Scientist: A tryptophan sits on a helix at this site of the GCN5-related N-acetyltransferase from Pseudodesulfovibrio, the target of our minibinder.

Target: MRKHDIRTATRTDIEAISRLYENLLHEWNVPPGDDAARGYLHLLERQLEQGAVFIAERDGTLAGAMSYIDAALTQLVPEGRAHLTSAVVVPAHRRRGIASALLHAIASNCRRLGIRRITTDCARDNTAALGLLMRQGFREYDETSRLNQTPADIFLEIDTEMLTAGGQDGRKDQN

Starting binder: MRKKLKGEIQAFKLKSDGTYEYFEEEIEVYSEDVEDYILDFMKRNGIKSSSEAKIFLFFDDGKVVVVSNAKFEDLFKD

The two are predicted to dock like this:
């Protein structure tokens, strides 16, 4: 029995994932089901179709989700790159390695797809998120898009192999 | 010859009083002009930076553009 089951989400998971997204929407005063929430749900639907959403479950209950976007869905992400777009962990399950497990599952999937670089961003004062990302090996890079020129944010990147090789994922005998 | 992408832009802006304003319009734009279009859309609607709004472009061919900071915010809430 695993501590958490990590899997690719499907369309049948959309309602559970949408409830996790409530915290992201709350920051913008967007109630669930409002027309303004349609963009987040529409993006989620596209990501689900591409297998770009991963969820963590415990005893059949959703504990967290993480998603990305790549060149299959957007011109803003160059070929060979995936950008992490959302990461949510249920409060009761926080600080139990779920975010790291989701990230490693995304990295395994990216490696299989030939995506060699993973990027993300977060607020500079979010020391907990920065700490997690830096411990995984992410390093700051200069984002050149005119749309993402905000001084309050830090843009981070990592080679996909660092997330898979550092964890000994290539060893078949390790369990 | 270059082909224009058809679709829709959807955006919402958080105002200083904690409420939001929703924007929606149909678009037709060359892919290389998407960034300029978004910047013009922001200017026309009083959106000063991408940190003030979530902006989505959904194209008829299934492609998307998302303009906002990707965030790990809920991973680390107390």
């Amino acid at each position: 029995m695993r501590k958490h089951d990590i899997r690719t989400a499907t369309r049948t998971d959309i309602e559970a994932i949408s409830r996790l997204y409530e915290n992201l929407l709350h920051e913008w005063n967007v109630p669930p089901g409002d027309d303004a929430a349609r963009g987040y749900l529409h993006l989620l639907e596209r990501q689900l179709e591409q297998g770009a959403v991963f969820i963590a479950e415990r005893d059949g209950t959703l504990a967290g989700a993480m998603s990305y976007i790549d060149a299959a869905l957007t011109q803003l992400v160059p070929e060979g790159r995936a950008h992490l777009t959302s990461a949510v962990v249920v409060p009761a399950h926080r600080r139990r390695g779920i975010a790291s497990a989701l990230l490693h599952a995304i990295a395994s999937n990216c490696r299989r797809l030939g995506i060699r670089r993973i990027t993300t961003d977060c607020a500079r004062d979010n020391t907990a998120a920065l700490g997690l990302l830096m411990r995984q090996g992410f390093r700051e890079y200069d984002e050149t898009s005119r749309l993402n020129q905000t001084p309050a944010d830090i843009f981070l990147e990592i080679d996909t192999e660092m997330l898979t090789a550092g964890g000994q994922d290539g060893r078949k005998d390790q369990n | 010859m270059r082909k224009k992408l058809k679709g829709e832009i959807q955006a919402f802006k958080l105002k200083s009083d904690g409420t939001y304003e929703y924007f929606e319009e149909e678009i037709e734009v060359y892919s290389e002009d998407v960034e300029d279009y978004i910047l013009d859309f922001m200017k026309r609607n009083g959106i000063k930076s991408s940190s003030e709004a979530k902006i989505f472009l959904f194209f008829d061919d299934g492609k998307v553009v998302v303009v906002s900071n990707a965030k790990f915010e809920d991973l680390f809430k107390d």

Colleague: That is target Trp28. Mutated residues are always the binder's, and the partners they touch are the target's. All structures and binding changes here are computed, with no measurement to confirm them.

Scientist: Asp36 forms a salt bridge with Arg146, Ser51 grazes Trp28 and Thr150, and Lys63 rests on Ala72 and Leu73. Is Asp36Glu, Ser51Val, Lys63Phe likely to gain or lose affinity?

Colleague: Likely to lose a great deal. No reliable pose emerges, so contacts cannot explain why.

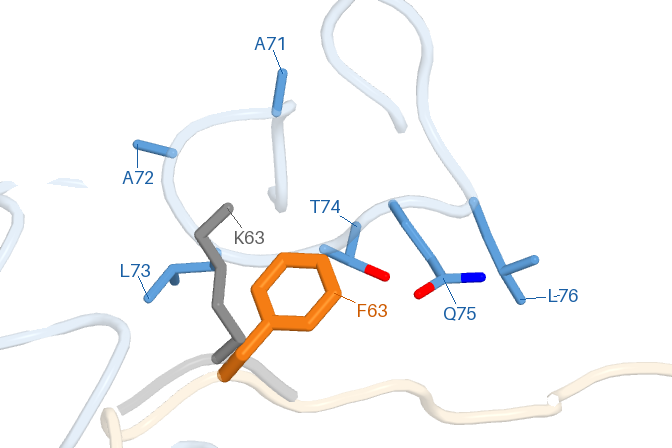
Lys63Phe overlaid near Ala72 and Leu73, with old side chains gray, new ones orange and target residues blue. Here and below, any dashes link polar atoms that lie close in one sampled model; some don't hold up in repeat predictions, and the text doesn't count them.

Scientist: Phe56 covers Gly39, Tyr40 and Leu43. Val64 packs against Arg46 and Leu73, its backbone hydrogen-bonding to Leu73 and Thr74. Is Phe56Glu, Val64Ile better, worse or the same?

Colleague: Far worse, by prediction, with no dependable pose. Burying a charge on that nonpolar patch is probably costly.

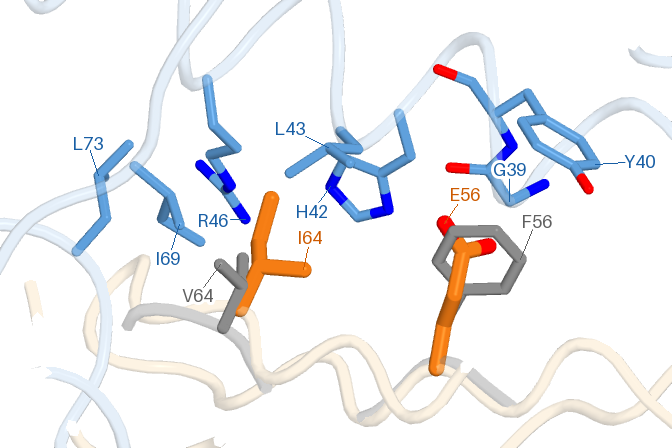
Phe56Glu and Val64Ile overlaid near Tyr40, Leu43 and Leu73.

Scientist: Lys54 lies on Tyr40, and Phe58 on Gly39, His42 and Leu43. Would Lys54Thr, Phe58Met, Val64Leu leave binding unaffected?

Colleague: No, predicted binding drops. Thr54 hardly reaches Tyr40, and Met58 keeps only His42. Leu64 retains the backbone bonds but trades Leu73 packing for Leu43. Thinner coverage of the target helix may be responsible.

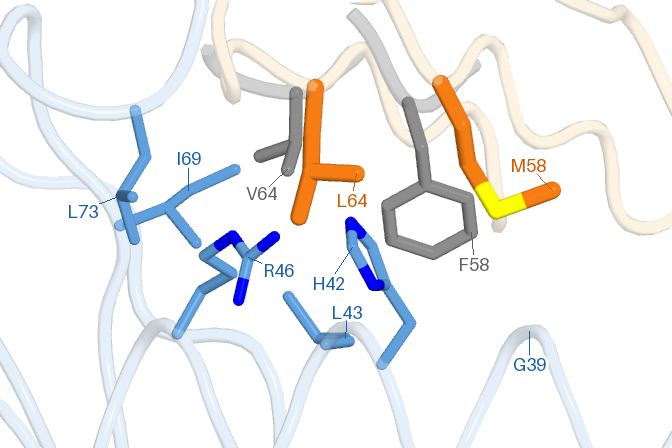
Phe58Met and Val64Leu beside His42, Leu43 and Arg46.

Scientist: Ala53 brushes Trp28, while Asn69 contacts Asp121 and hydrogen-bonds to Asp153. How do Ala53Phe, Phe56Tyr and Asn69Glu affect the favourability of binding?

Colleague: The computed favourability falls sharply, and the pose is uncertain. Glu69 could repel both aspartates, and position 56 again gains a polar group.

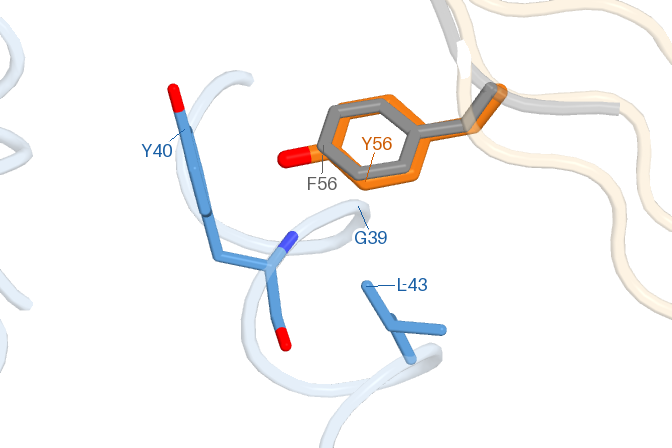
Phe56Tyr overlaid near Gly39, Tyr40 and Leu43.

Scientist: Gln10 hydrogen-bonds to the Gly39 backbone, Ser31's backbone to Gln75, and Phe76 packs against Ala128, Ala129 and Leu132. Will Gln10His, Ser31Trp, Phe76Tyr bind worse?

Colleague: Yes, it is predicted to. Without a trustworthy pose, the cause stays open.

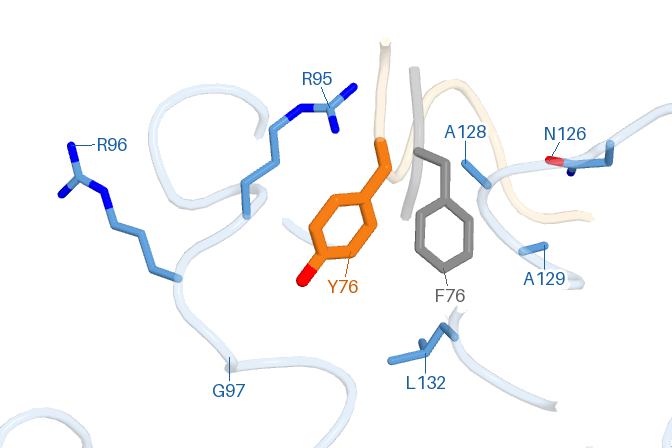
Phe76Tyr overlaid near Ala128, Ala129 and Leu132.

Scientist: Ile38 touches Leu147, and Lys54 touches Tyr40. Should Ile38Trp with Lys54Tyr gain or lose affinity?

Colleague: A large loss is expected, with no settled pose. Two bulky rings may overcrowd the interface.

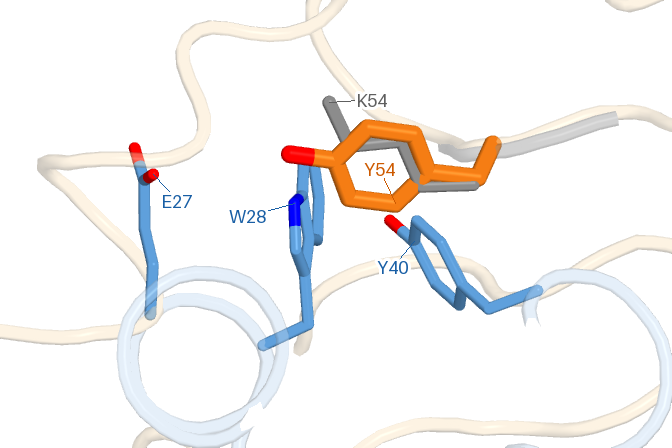
Lys54Tyr overlaid near Glu27, Trp28 and Tyr40.

Scientist: Gly18 skims Asn29, Val64 sits on Arg46 and Leu73, and Val66 on Leu43. How does Gly18Ser, Val64Leu, Val66Ala compare with the parent sequence?

Colleague: Much worse in the prediction, and its placement is doubtful. Alanine may leave Leu43 poorly covered.

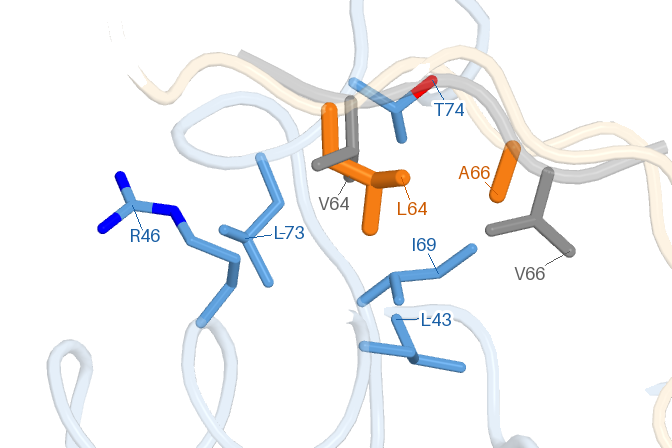
Val64Leu and Val66Ala near Leu43, Arg46 and Leu73.

Scientist: Tyr20 packs against Asn29 and Val30, Ser31 bonds to Gln75, and Leu75 touches Ala87, Val88, Val89 and Ala99. Is binding unchanged by Tyr20Phe, Ser31Glu, Leu75Phe?

Colleague: No, predicted binding rises, and this becomes the parent sequence. Phe20 keeps Val30, and Glu31 only grazes Gln75. Phe75 settles among Leu84, Ala87, Ala129 and Leu133, where binder Phe72 sits in the starting design. That nonpolar pocket plausibly suits a ring, though the three mutations share the credit.

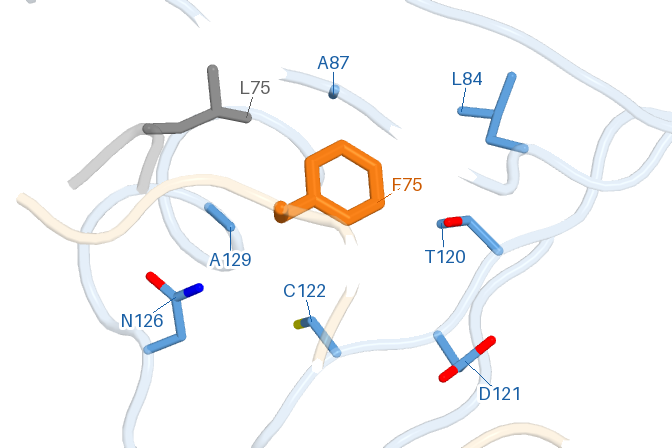
Leu75Phe beside Leu84, Ala87 and Ala129, with the old binder overlaid.

Scientist: Now Leu14 has no steady partner, and Asp78 skims Arg94, Arg95 and Ala128. Tyr22 hydrogen-bonds to Asp34 and packs along Asp34 to Ala36. What do Leu14Lys, Tyr22Phe and Asp78Gln do to favourability?

Colleague: It goes down in the model. Phe22 keeps Asp35 and Ala36 but loses Asp34, while Lys14 and Gln78 make only glancing contacts. Losing the hydroxyl, or the negative charge near the arginines, may matter.

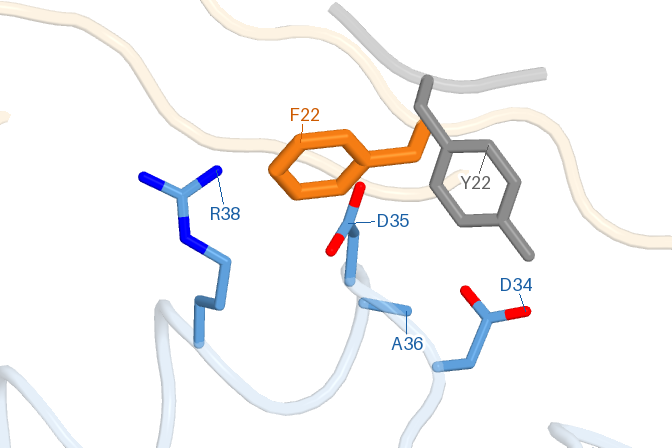
Tyr22Phe beside Asp34, Asp35 and Ala36.

Scientist: Glu35 hydrogen-bonds to Ser145 and touches Leu147, Ser49 brushes Thr150, and Ala70 nestles against Ala123, Ala152 and Asp153. Will Glu35Leu, Ser49Glu, Ala70Met bind worse?

Colleague: Yes, far worse by prediction, with no convincing pose. Leucine cannot make the Ser145 bond, and methionine may not fit.

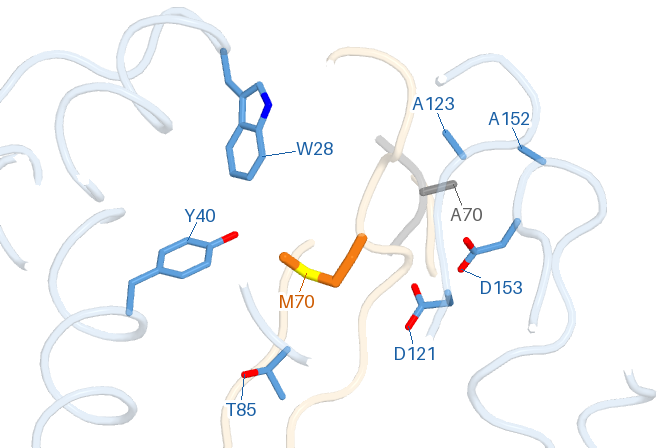
Ala70Met overlaid near Ala123, Ala152 and Asp153.

Scientist: Gln10 bonds to Gly39 and His42, while Ala53 now lacks a steady contact. Is Gln10Leu, Ala53Ser likely to gain or lose affinity?

Colleague: Likely neither, and the parent sequence stays. Ser53 remains unengaged, and Leu10 packs against Arg38, perhaps offsetting the lost hydrogen bonds.

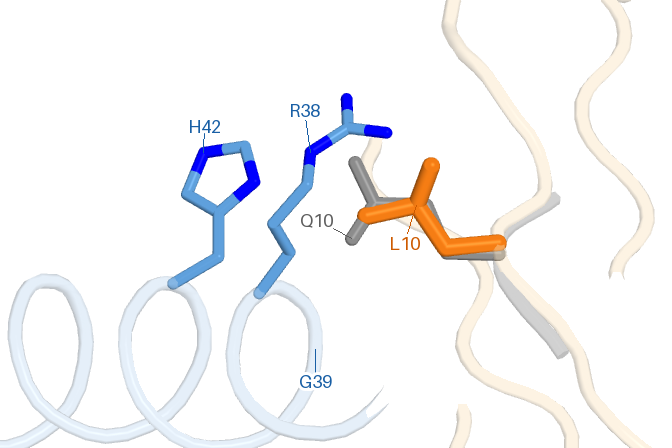
Gln10Leu beside Arg38, Gly39 and His42.

Scientist: Tyr22 bonds to Asp34, and Ser50 to the Leu147 backbone. Is Tyr22Phe with Ser50Asp better, worse or the same?

Colleague: Predicted to be far worse. The binder shifts, and neither new residue holds a contact. Both mutants containing Phe22 decline, which suggests its missing hydroxyl matters, but Asp50 could explain the larger fall.

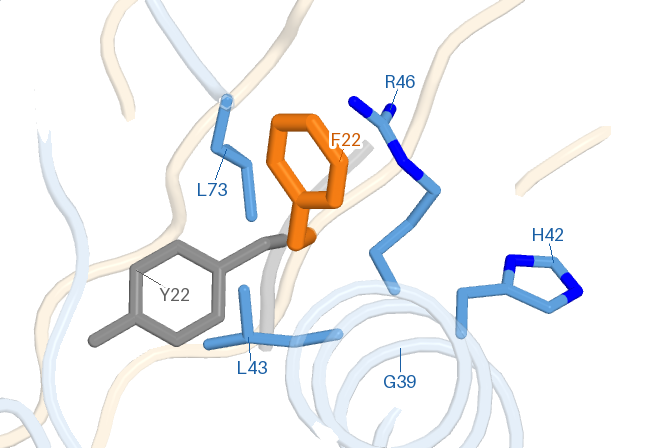
Tyr22Phe near His42, Leu43 and Arg46, with the old binder overlaid.

Scientist: Ser50 has that same bond, Val64 packs against Arg46, Ile69 and Leu73, and Val65 against Leu76. Would Ser50Met, Val64Leu, Val65His leave binding unaffected?

Colleague: No, computed binding drops steeply, and no pose is credible. Larger side chains may disturb the binder strand's fit against the target loop.

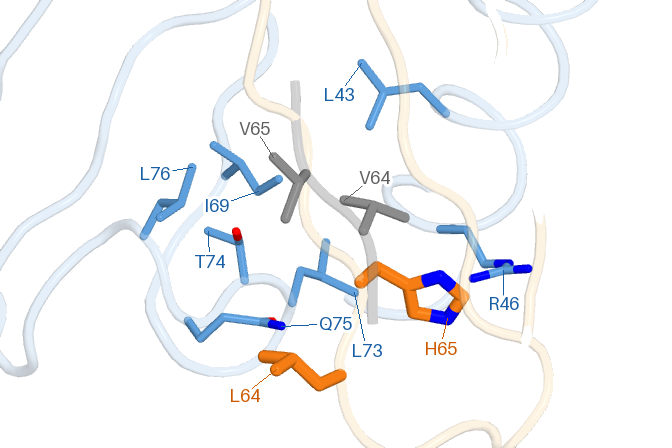
Val64Leu and Val65His overlaid near Ile69, Leu73 and Leu76.

Scientist: Gly62's backbone bonds to Arg46, and Ala70 lies against Ala123. Phe76 now packs against Val89, Arg94 and Ala99, with a backbone bond to Ala87. How do Gly62Met, Ala70Leu and Phe76Ala affect favourability?

Colleague: The modelled value falls a long way, leaving the pose unresolved. Position 70 may again be crowded, while Ala76 gives up a large nonpolar surface.

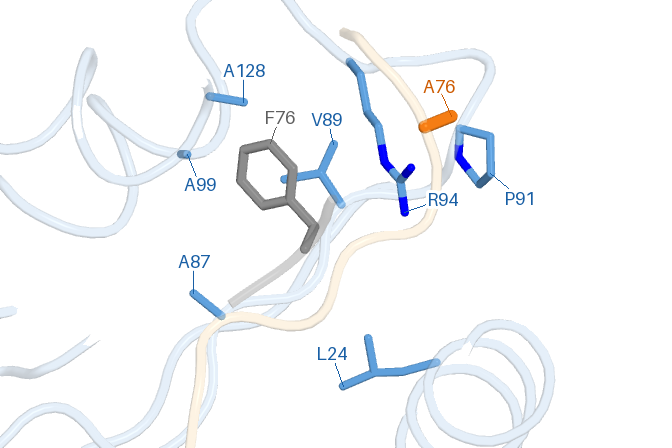
Phe76Ala overlaid near Val89, Arg94 and Ala99.

Scientist: Ala53 has no firm partner, and Asn69 now just brushes Asp121 and Asp153. Will Ala53Ser, Asn69Lys bind worse?

Colleague: Yes, that is the prediction. Lys69 grazes Thr85 and Asp121 without forming a salt bridge, and binder Ala70 loses Ala123. Ser53 also appears in the neutral mutant, so lysine is the likelier cause.

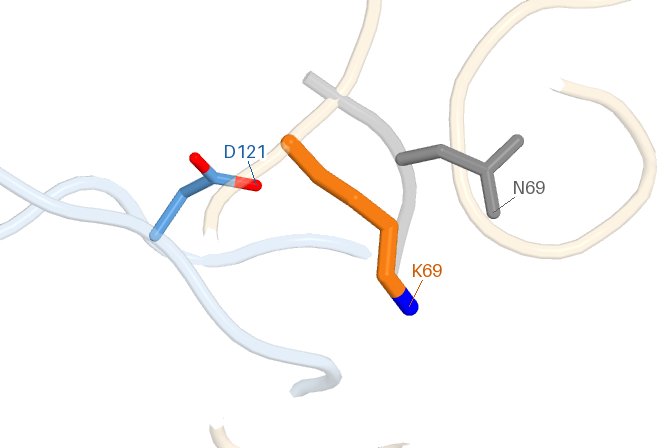
Asn69Lys near Asp121, with the old binder overlaid.

Scientist: Val64 sits on Ile69 and Leu73, Phe75 in the Leu133 pocket, and Phe76 against Val89 and Ala99. Should Val64Ile, Phe75Leu, Phe76Leu gain or lose affinity?

Colleague: A heavy loss is expected. Leu75 touches only Val88, and Leu76 holds nothing steadily. Ile64 keeps the backbone bonds but swaps Ile69 and Leu73 packing for Leu43. The leucines probably fill these hollows less well than rings.

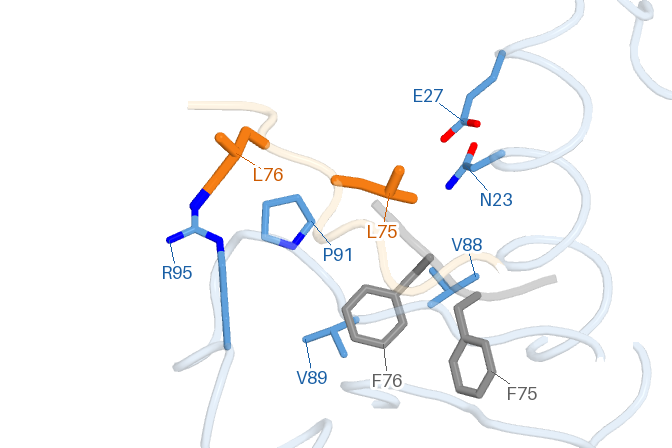
Phe75Leu and Phe76Leu near Val88, Val89 and Arg95, with the old binder overlaid.

Scientist: Glu24 forms a salt bridge with Arg38, and Ala70 touches Ala123, Ala152 and Asp153. Is Glu24Ile, Ala70Ser better, worse or the same?

Colleague: Far better, by prediction, so it becomes the parent sequence. Ile24 packs against Arg38, whose long stem offers nonpolar surface. Ser70 touches Cys122 and Ala123 and hydrogen-bonds to Asp153 through both side chain and backbone. Serine seems to add bonding without the bulk of methionine or leucine, though neither mutation appears alone.

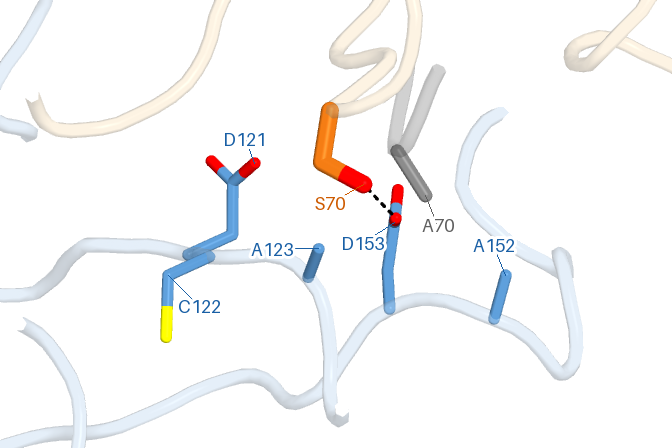
Ala70Ser beside Cys122, Ala123 and Asp153.

Scientist: Which design is best overall?

Colleague: That one, predicted to bind far better than the start. It carries Tyr20Phe, Glu24Ile, Ser31Glu, Ala70Ser and Leu75Phe.

Final binder: MRKKLKGEIQAFKLKSDGTFEYFIEEIEVYEEDVEDYILDFMKRNGIKSSSEAKIFLFFDDGKVVVVSNSKFEDFFKD

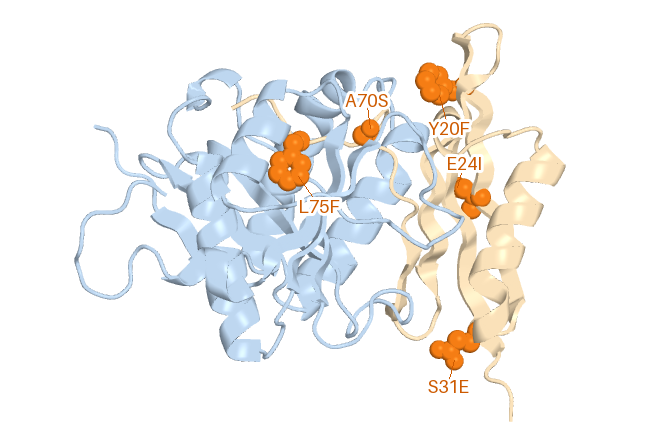
The final complex, target pale blue and binder pale orange, with changed side chains as orange spheres.

Scientist: What does this target want from a binder?

Colleague: Judging from combined mutations, the predictions favor binder Phe56 and Phe58 over the target helix around Leu43, and valines at 64 to 66, with Val64's backbone paired to Leu73. They favor Phe75 against Ala129 and Leu133, Phe76 against Val89 and Ala99, a small hydrogen-bonding residue at 70, and Ile24 along Arg38. Binder Tyr22 is worth keeping, as are Glu35 and Asp36 facing Ser145 and Arg146. They disfavor polar groups at 56, bulk at 64 or 70, long charged side chains at 69, and smaller replacements for the rings at 75 and 76.